The target is a DUF6948 domain-containing protein, or possibly one domain of it: MTIIDDLKKTINDLQEVINEKKDENNLEQYEYVIVRTYSSGVFAGYLISNENREITLKQARRIWYWAGAASLSQLAMEGTSKPEECKFPCPVDKIVLSLGSNDAEIISVTKKAKKSIEEVKEWKA

The starting binder is a nanobody: EVQLVESGGGVVQPGGSLRLSCVASRITISNHAMAWYRQTPGNQRDWLATIDSEGDTSYADSVKGRFTVSRDNAKNTVYLQMNSLRPEDTALYYCRDLRHHYWGQGTLVTVSS

Predicted starting complex, target first:
Amino acid sequence: MTIIDDLKKTINDLQEVINEKKDENNLEQYEYVIVRTYSSGVFAGYLISNENREITLKQARRIWYWAGAASLSQLAMEGTSKPEECKFPCPVDKIVLSLGSNDAEIISVTKKAKKSIEEVKEWKA
Amino acid sequence: EVQLVESGGGVVQPGGSLRLSCVASRITISNHAMAWYRQTPGNQRDWLATIDSEGDTSYADSVKGRFTVSRDNAKNTVYLQMNSLRPEDTALYYCRDLRHHYWGQGTLVTVSS
């Protein structure tokens, strides 16, 4: 009807994009997990989606080698007793794990274990 | 088929309270994080609250102090206790399974005098 109506629509469209970007970065809504894949390795991060044979994680940290826990189950429940012996590279902003016909384990992580995992120093070459 | 079924919606006066339930079938949710969202016509679903498998909770700023998420794993159910309701809380309320990202069908809450 008017130029004002067109501007209001444009503002609403822009606000929607801004809200989507904020929602995508709001990690508080998502679960922190450990994912063990058949062929792509082990990761800790926020589970954003698990659909269409793909798992998407944010702030994902590869667990290249862990010590101070007997298993990924203990690591997920208690964290590591030997953080200096673990080899966890820097987190990536986002990773998509394509499973194909294979399966993956998604393991819930306690608050205690999450803190332990996040405090492991970045492993660099 | 996996189903999440919300209930407990209805019409309530401003300042009132409602308790929503989300019952899962054909899936056990005790090891899953679960969340509540709401949606008004023409808008995207807004995140409200999450409860993880250990019972730890998080809330959007817009509902902190007024809404409480809880779970009863023996009943395969998640709840949203809504207090101090305002007209702007009028929406369709959904629960969501955050492990497999299933959505419920929604329950309508109307806050009006």

The site includes the target's Glu28, Gln29, Tyr30 and Glu31, strand residues Leu47 and Ile106 to Ser108, and the stretch from Val109 to Lys114. Numbering runs sequentially along each chain, with no antibody scheme, and every swap is in the binder. All structures and binding outcomes here are computed, and none has been measured.

Is S58N, in CDR2, bad news for binding in the first round? No, the prediction is neither good nor bad. Ser58 hydrogen-bonds to the backbone of the target's Glu28, and asparagine, also small and polar, makes the same bond. The starting design remains the best design so far.

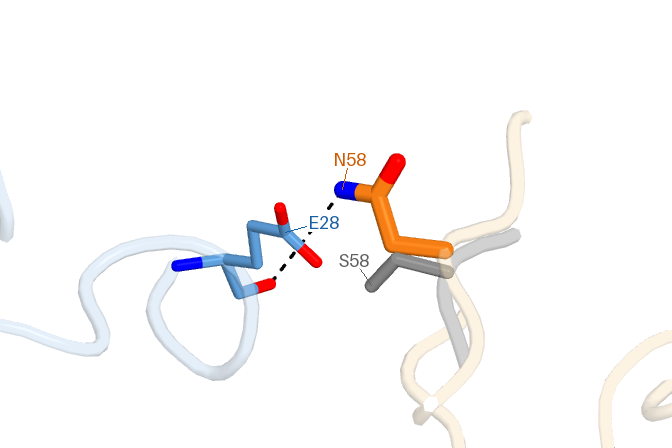
S58N near the target's Glu28, with the old side chain in gray, the new one in orange and target residues in blue. Only one of the repeated predictions is pictured each time, with dashes for its possible hydrogen bonds; the description keeps to bonds found in a majority of the models.

How do T50Y, S53L and D56Y together change affinity? They probably lower it greatly, and are dropped. In CDR2, Thr50 hydrogen-bonds to the backbone of the target's Gln29, Ser53 grazes its Ser108, and Asp56 rests against its Lys111. With all three enlarged, no reliable binding position emerges. Crowding is plausible, but no single swap can be blamed.

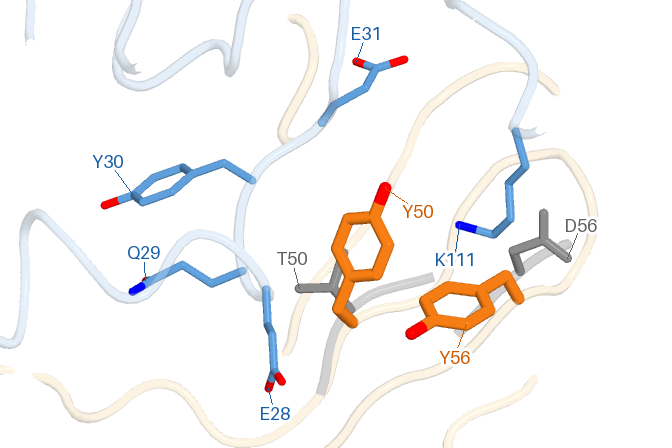
T50Y and D56Y with the target's Glu28 to Glu31 and Lys111.

In which direction does R99D push binding? Steeply downward, by prediction. Arg99 in CDR3 forms a salt bridge with the target's Glu31, packs against Ile106, and hydrogen-bonds to Ser108 and the Ile106 backbone. Aspartate is much shorter and would probably repel Glu31. The variant has no dependable placement, so arginine stays.

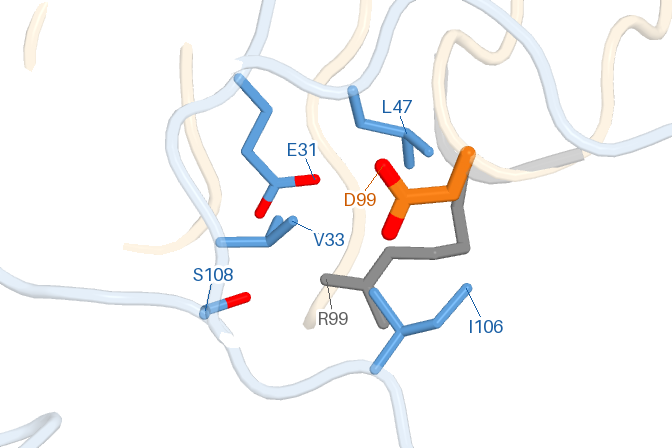
R99D laid onto the earlier design's pose, with the target's Glu31, Leu47, Ile106 and Ser108.

Could R99L give the binder a tighter hold? No, a far looser one is predicted, again without a credible complex. Leucine could in principle pack against the target's Ile106, but offers no charge or side-chain hydrogen bonds. Avoiding repulsion thus seems insufficient, and Arg99 is retained.

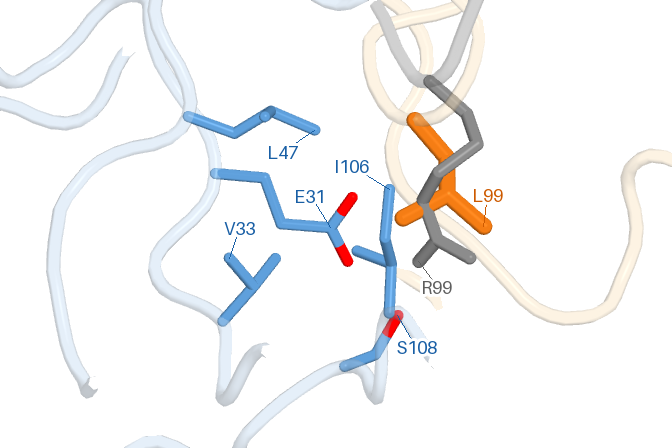
R99L with the target's Glu31, Leu47, Ile106 and Ser108.

Is the combination of A33N, S58T and H101G bad news? Yes, very bad news for predicted binding, and it is discarded. Ala33 in CDR1 sits against the target's Glu31, and Ser58 bonds to the Glu28 backbone. His101 in CDR3 bonds to the target's Ile48 backbone and lies against its Ser49 and Asn50. The variant's placement is too uncertain to show which change matters.

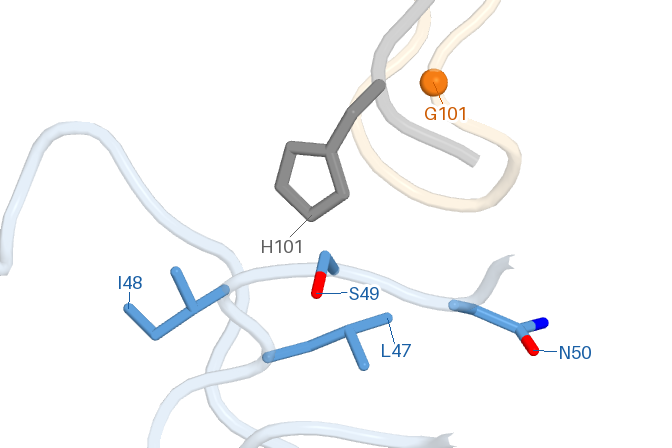
H101G beside the target's Leu47, Ile48, Ser49 and Asn50.

How do T57A and S58N change affinity? They probably leave it unchanged, so neither is kept. CDR2 position 57 makes no lasting contact as threonine or alanine, and Asn58 again preserves the bond to the target's Glu28. A hydrogen bond from the Arg99 backbone to the target's Asn50 disappears, apparently at little cost.

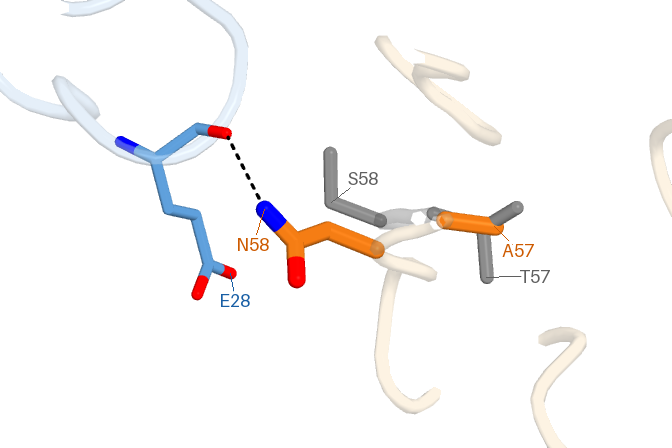
S58N and T57A with the target's Glu28.

Which way does T50Y alone push binding? Downward in the prediction, so Thr50 stays. Tyrosine leans on the target's Glu31 but gives up threonine's packing and hydrogen bond at Gln29, and the Arg99 backbone again loses its bond. Ring packing seems a poor substitute for a bond to this stretch of target backbone. The drop is milder than in round two, suggesting that the other swaps there added harm.

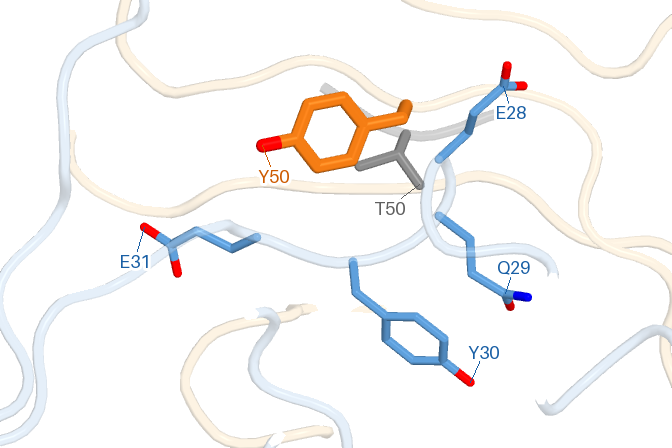
T50Y with the target's Glu28, Gln29, Tyr30 and Glu31.

Could T50K, S53T and S58Y tighten the hold? Yes, a tighter hold is predicted, making this the best design so far. Lys50 trades the bond at the target's Gln29 for bonds to the backbone of Glu28 and Tyr30, as suits a flexible chain with a positive tip. Thr53 still only grazes Ser108, and Tyr58 replaces serine's bond with light contact at Glu28 and Lys111.

Nearby, the binder's Glu54 gains a bond to the target's Lys111 backbone and Asp56 a salt bridge to its side chain, while Arg99 loses its backbone bond. The credit belongs to the three swaps jointly.

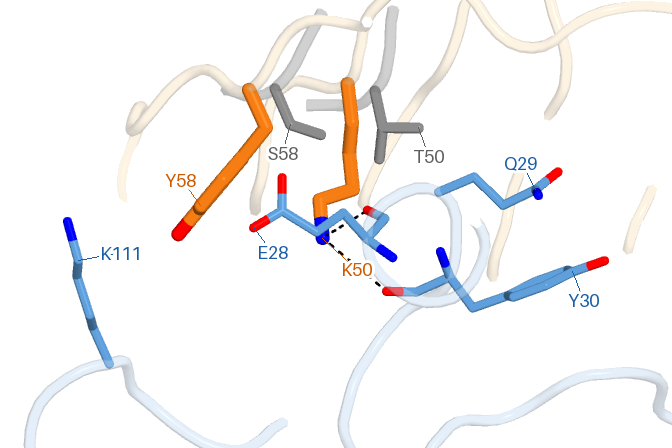
T50K and S58Y with the target's Glu28, Gln29, Tyr30 and Lys111.

Are K50N, Y58W and R99M bad news? Yes, predicted binding falls sharply, no trustworthy complex forms, and all are dropped. Asparagine shortens the side chain that reached the target's Glu28 and Tyr30, tryptophan adds bulk, and methionine cannot form a salt bridge with Glu31. Earlier rounds make losing Arg99 the likeliest cause, though the others may contribute.

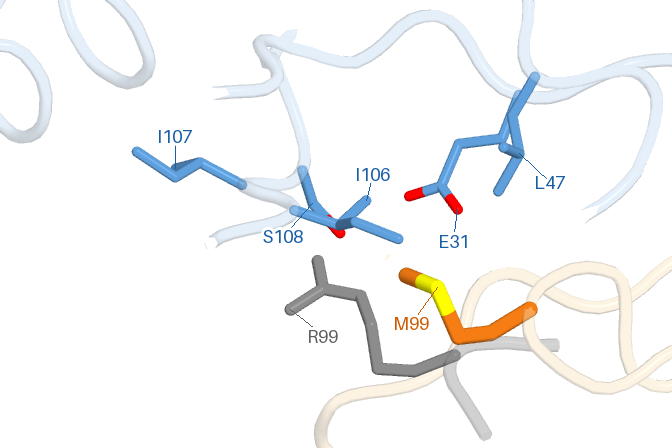
R99M with the target's Glu31, Leu47, Ile106, Ile107 and Ser108.

How does T53F change affinity? It probably raises it, and the swap joins the best design so far. Where threonine hardly reached the target's Ser108, phenylalanine lies across Ser108, Val109 and Thr110. A broad ring plausibly covers surface that the small side chains left open. In CDR3, Arg99 regains its backbone bond and His101 gains bonds to the backbone of the target's Leu47 and Ile48.

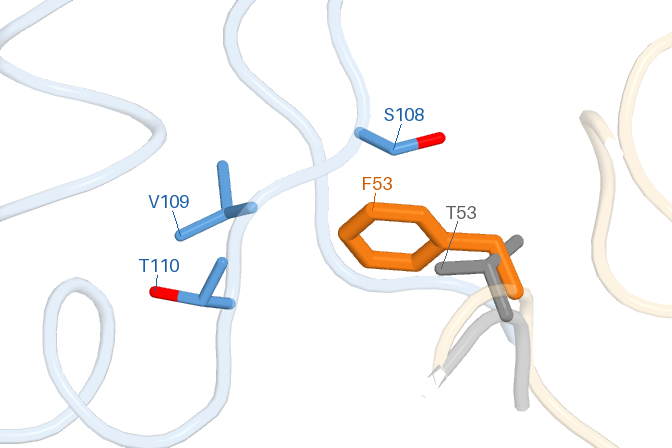
T53F with the target's Ser108, Val109 and Thr110.

In which direction do A33G, K50T and H100N push binding? Nowhere; the prediction stays put, and they are not adopted. Gly33 has less contact with the target's Glu31 than alanine did, and Thr50 returns to the Gln29 backbone. Asn100 in CDR3, like histidine, just brushes the target's Asn50. New contacts may offset any losses: the binder's Trp47 packs against Asn26, and its Asp52 pairs with Lys111.

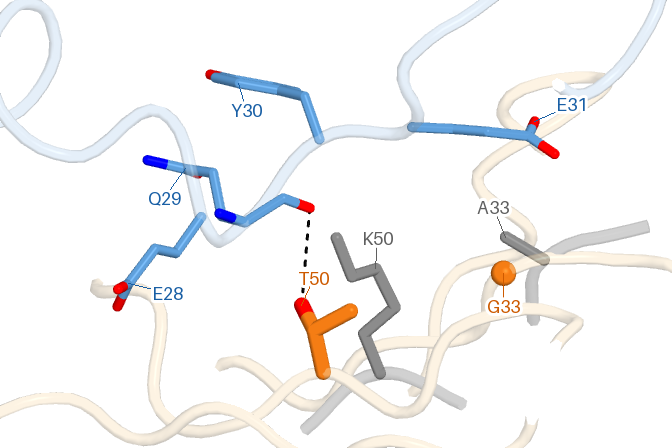
K50T and A33G with the target's Glu28, Gln29, Tyr30 and Glu31.

Could A33G with H101G give a tighter hold? Yes, the modelled hold is tighter, and both enter the best design so far. Gly33 replaces alanine's packing with a backbone hydrogen bond to the target's Glu31, perhaps because losing the methyl allows a closer approach. Gly101 gives up all of histidine's contacts with the target's Leu47 to Ser49, which therefore seem dispensable. The contacts do not fully explain the gain, and neither swap is tested alone.

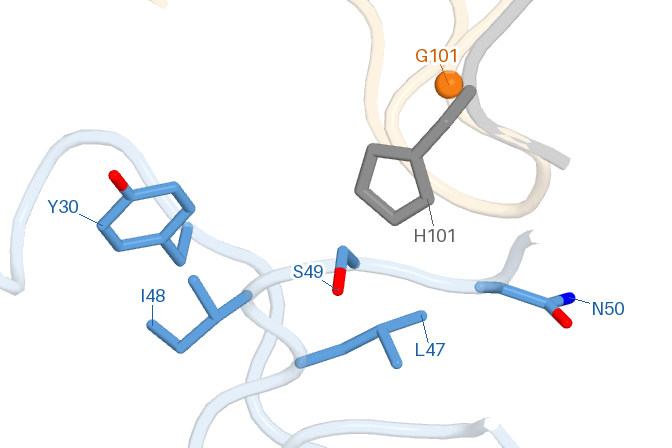
H101G with the target's Tyr30 and Leu47 to Asn50.

Are D52F and Y58D bad news? No, they are good news for predicted binding, and both are carried forward. In CDR2, Phe52 exchanges a salt bridge with the target's Lys111 for packing against Thr110, Lys111 and Lys114; lysine's long carbon chain makes a good surface for a ring. Asp58 gives up tyrosine's packing on Glu28 and pairs with Lys111, despite lying near Glu28's like charge.

The binder's Thr57 backbone now bonds to Lys111, and its Leu98 packs against Tyr30 and Glu31. Asp56 loses its salt bridge, and Arg99 its backbone bond.

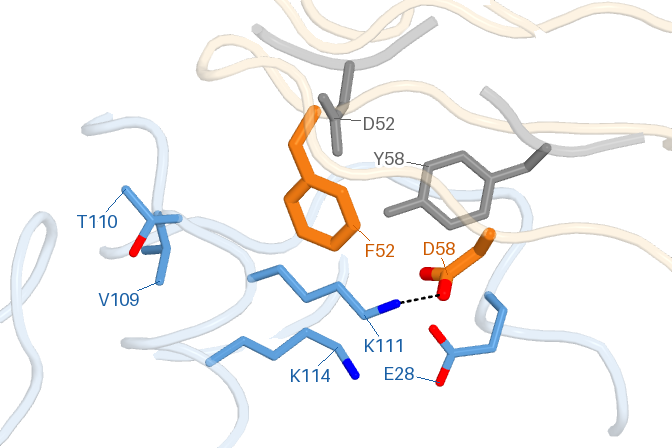
D52F and Y58D with the target's Glu28, Thr110, Lys111 and Lys114.

How do F52Y, F53Y and R99S change affinity? They probably lower it greatly, and none is kept. Tyr52 loses contact with the target's Lys114, and Tyr53 with Met77 and Val109. Ser99 hydrogen-bonds to Glu31 but lacks the salt bridge and the contacts with Ile106 and Ser108, while the binder's Leu98 leaves Tyr30. Removing arginine could explain much of this, so the cost of the added hydroxyls is unclear.

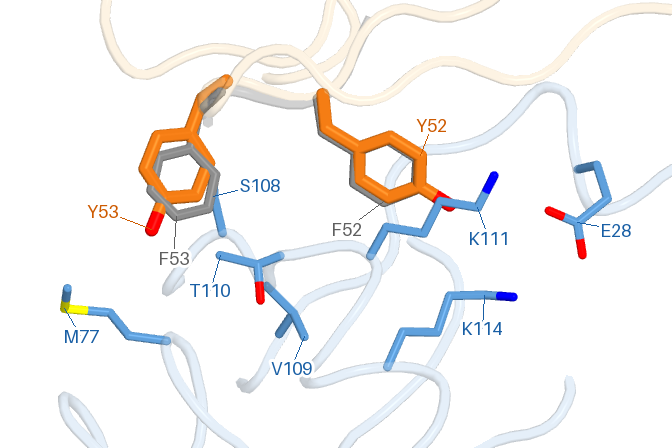
F52Y and F53Y with the target's Met77, Ser108 to Lys111, and Lys114.

Which way do T28D, S30R and F52D push binding? Downward, as modelled, and they are set aside. CDR1 positions 28 and 30 have no lasting target contact before or after. Asp52 has none either, so the loss of phenylalanine's packing on the target's Thr110, Lys111 and Lys114 is the likely cause.

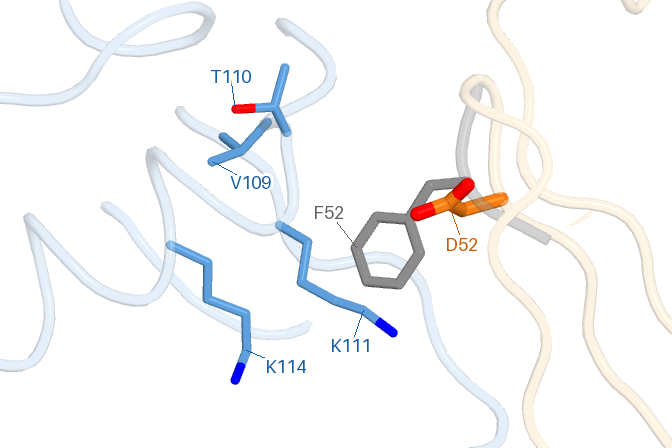
F52D with the target's Val109, Thr110, Lys111 and Lys114.

Could F52D by itself tighten the hold? No, a looser hold is expected, so Phe52 stays. Aspartate only skims the target's Lys111, and the binder's Glu54 and Thr57 lose their bonds to that residue. New packing of Lys50 against the target's Gln29 does not compensate. This isolates the ring's value and suggests that it also steadies its CDR2 neighbors.

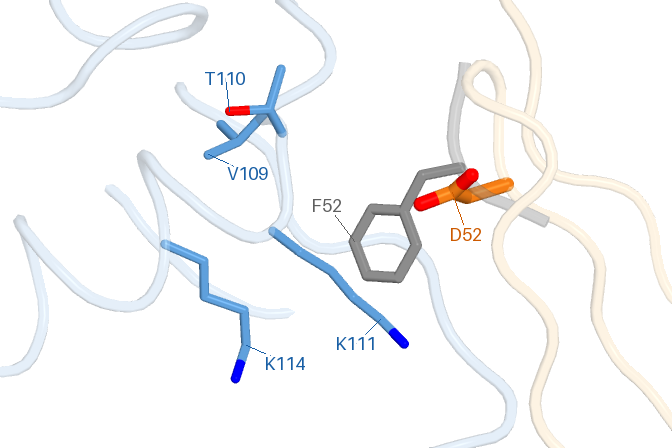
F52D as a single swap, with the target's Val109, Thr110, Lys111 and Lys114.

The best design overall comes from round thirteen and carries A33G, T50K, D52F, S53F, S58D and H101G. It has a confidently modelled interface and is predicted to bind far better than the starting nanobody.

Its sequence is: EVQLVESGGGVVQPGGSLRLSCVASRITISNHGMAWYRQTPGNQRDWLAKIFFEGDTDYADSVKGRFTVSRDNAKNTVYLQMNSLRPEDTALYYCRDLRHGYWGQGTLVTVSS

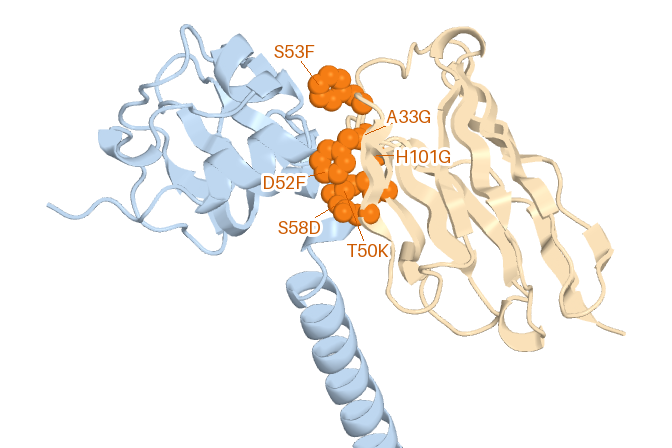
The whole final complex, with the target in pale blue, the binder in pale orange and side chains that differ from the start as orange spheres.

For this target, the predictions favor arginine at binder position 99, long and positive enough to link the target's Glu31 with Ile106 and Ser108. They favor phenylalanine at 52 and 53, covering the target's Ser108 to Lys111, Lys114 and Met77. Position 50 does best with a side chain that hydrogen-bonds to the target backbone from Glu28 to Tyr30, either lysine or threonine. The binder's framework residues Tyr37 and Trp47 support that area by contacting Gln29.

Glycine at binder positions 33 and 101, and aspartate at 58 facing the target's Lys111, are favored only as parts of combinations. The predictions argue against replacing Arg99, putting tyrosine at 50, or trading the ring at 52 for aspartate, even with the target's lysines so close.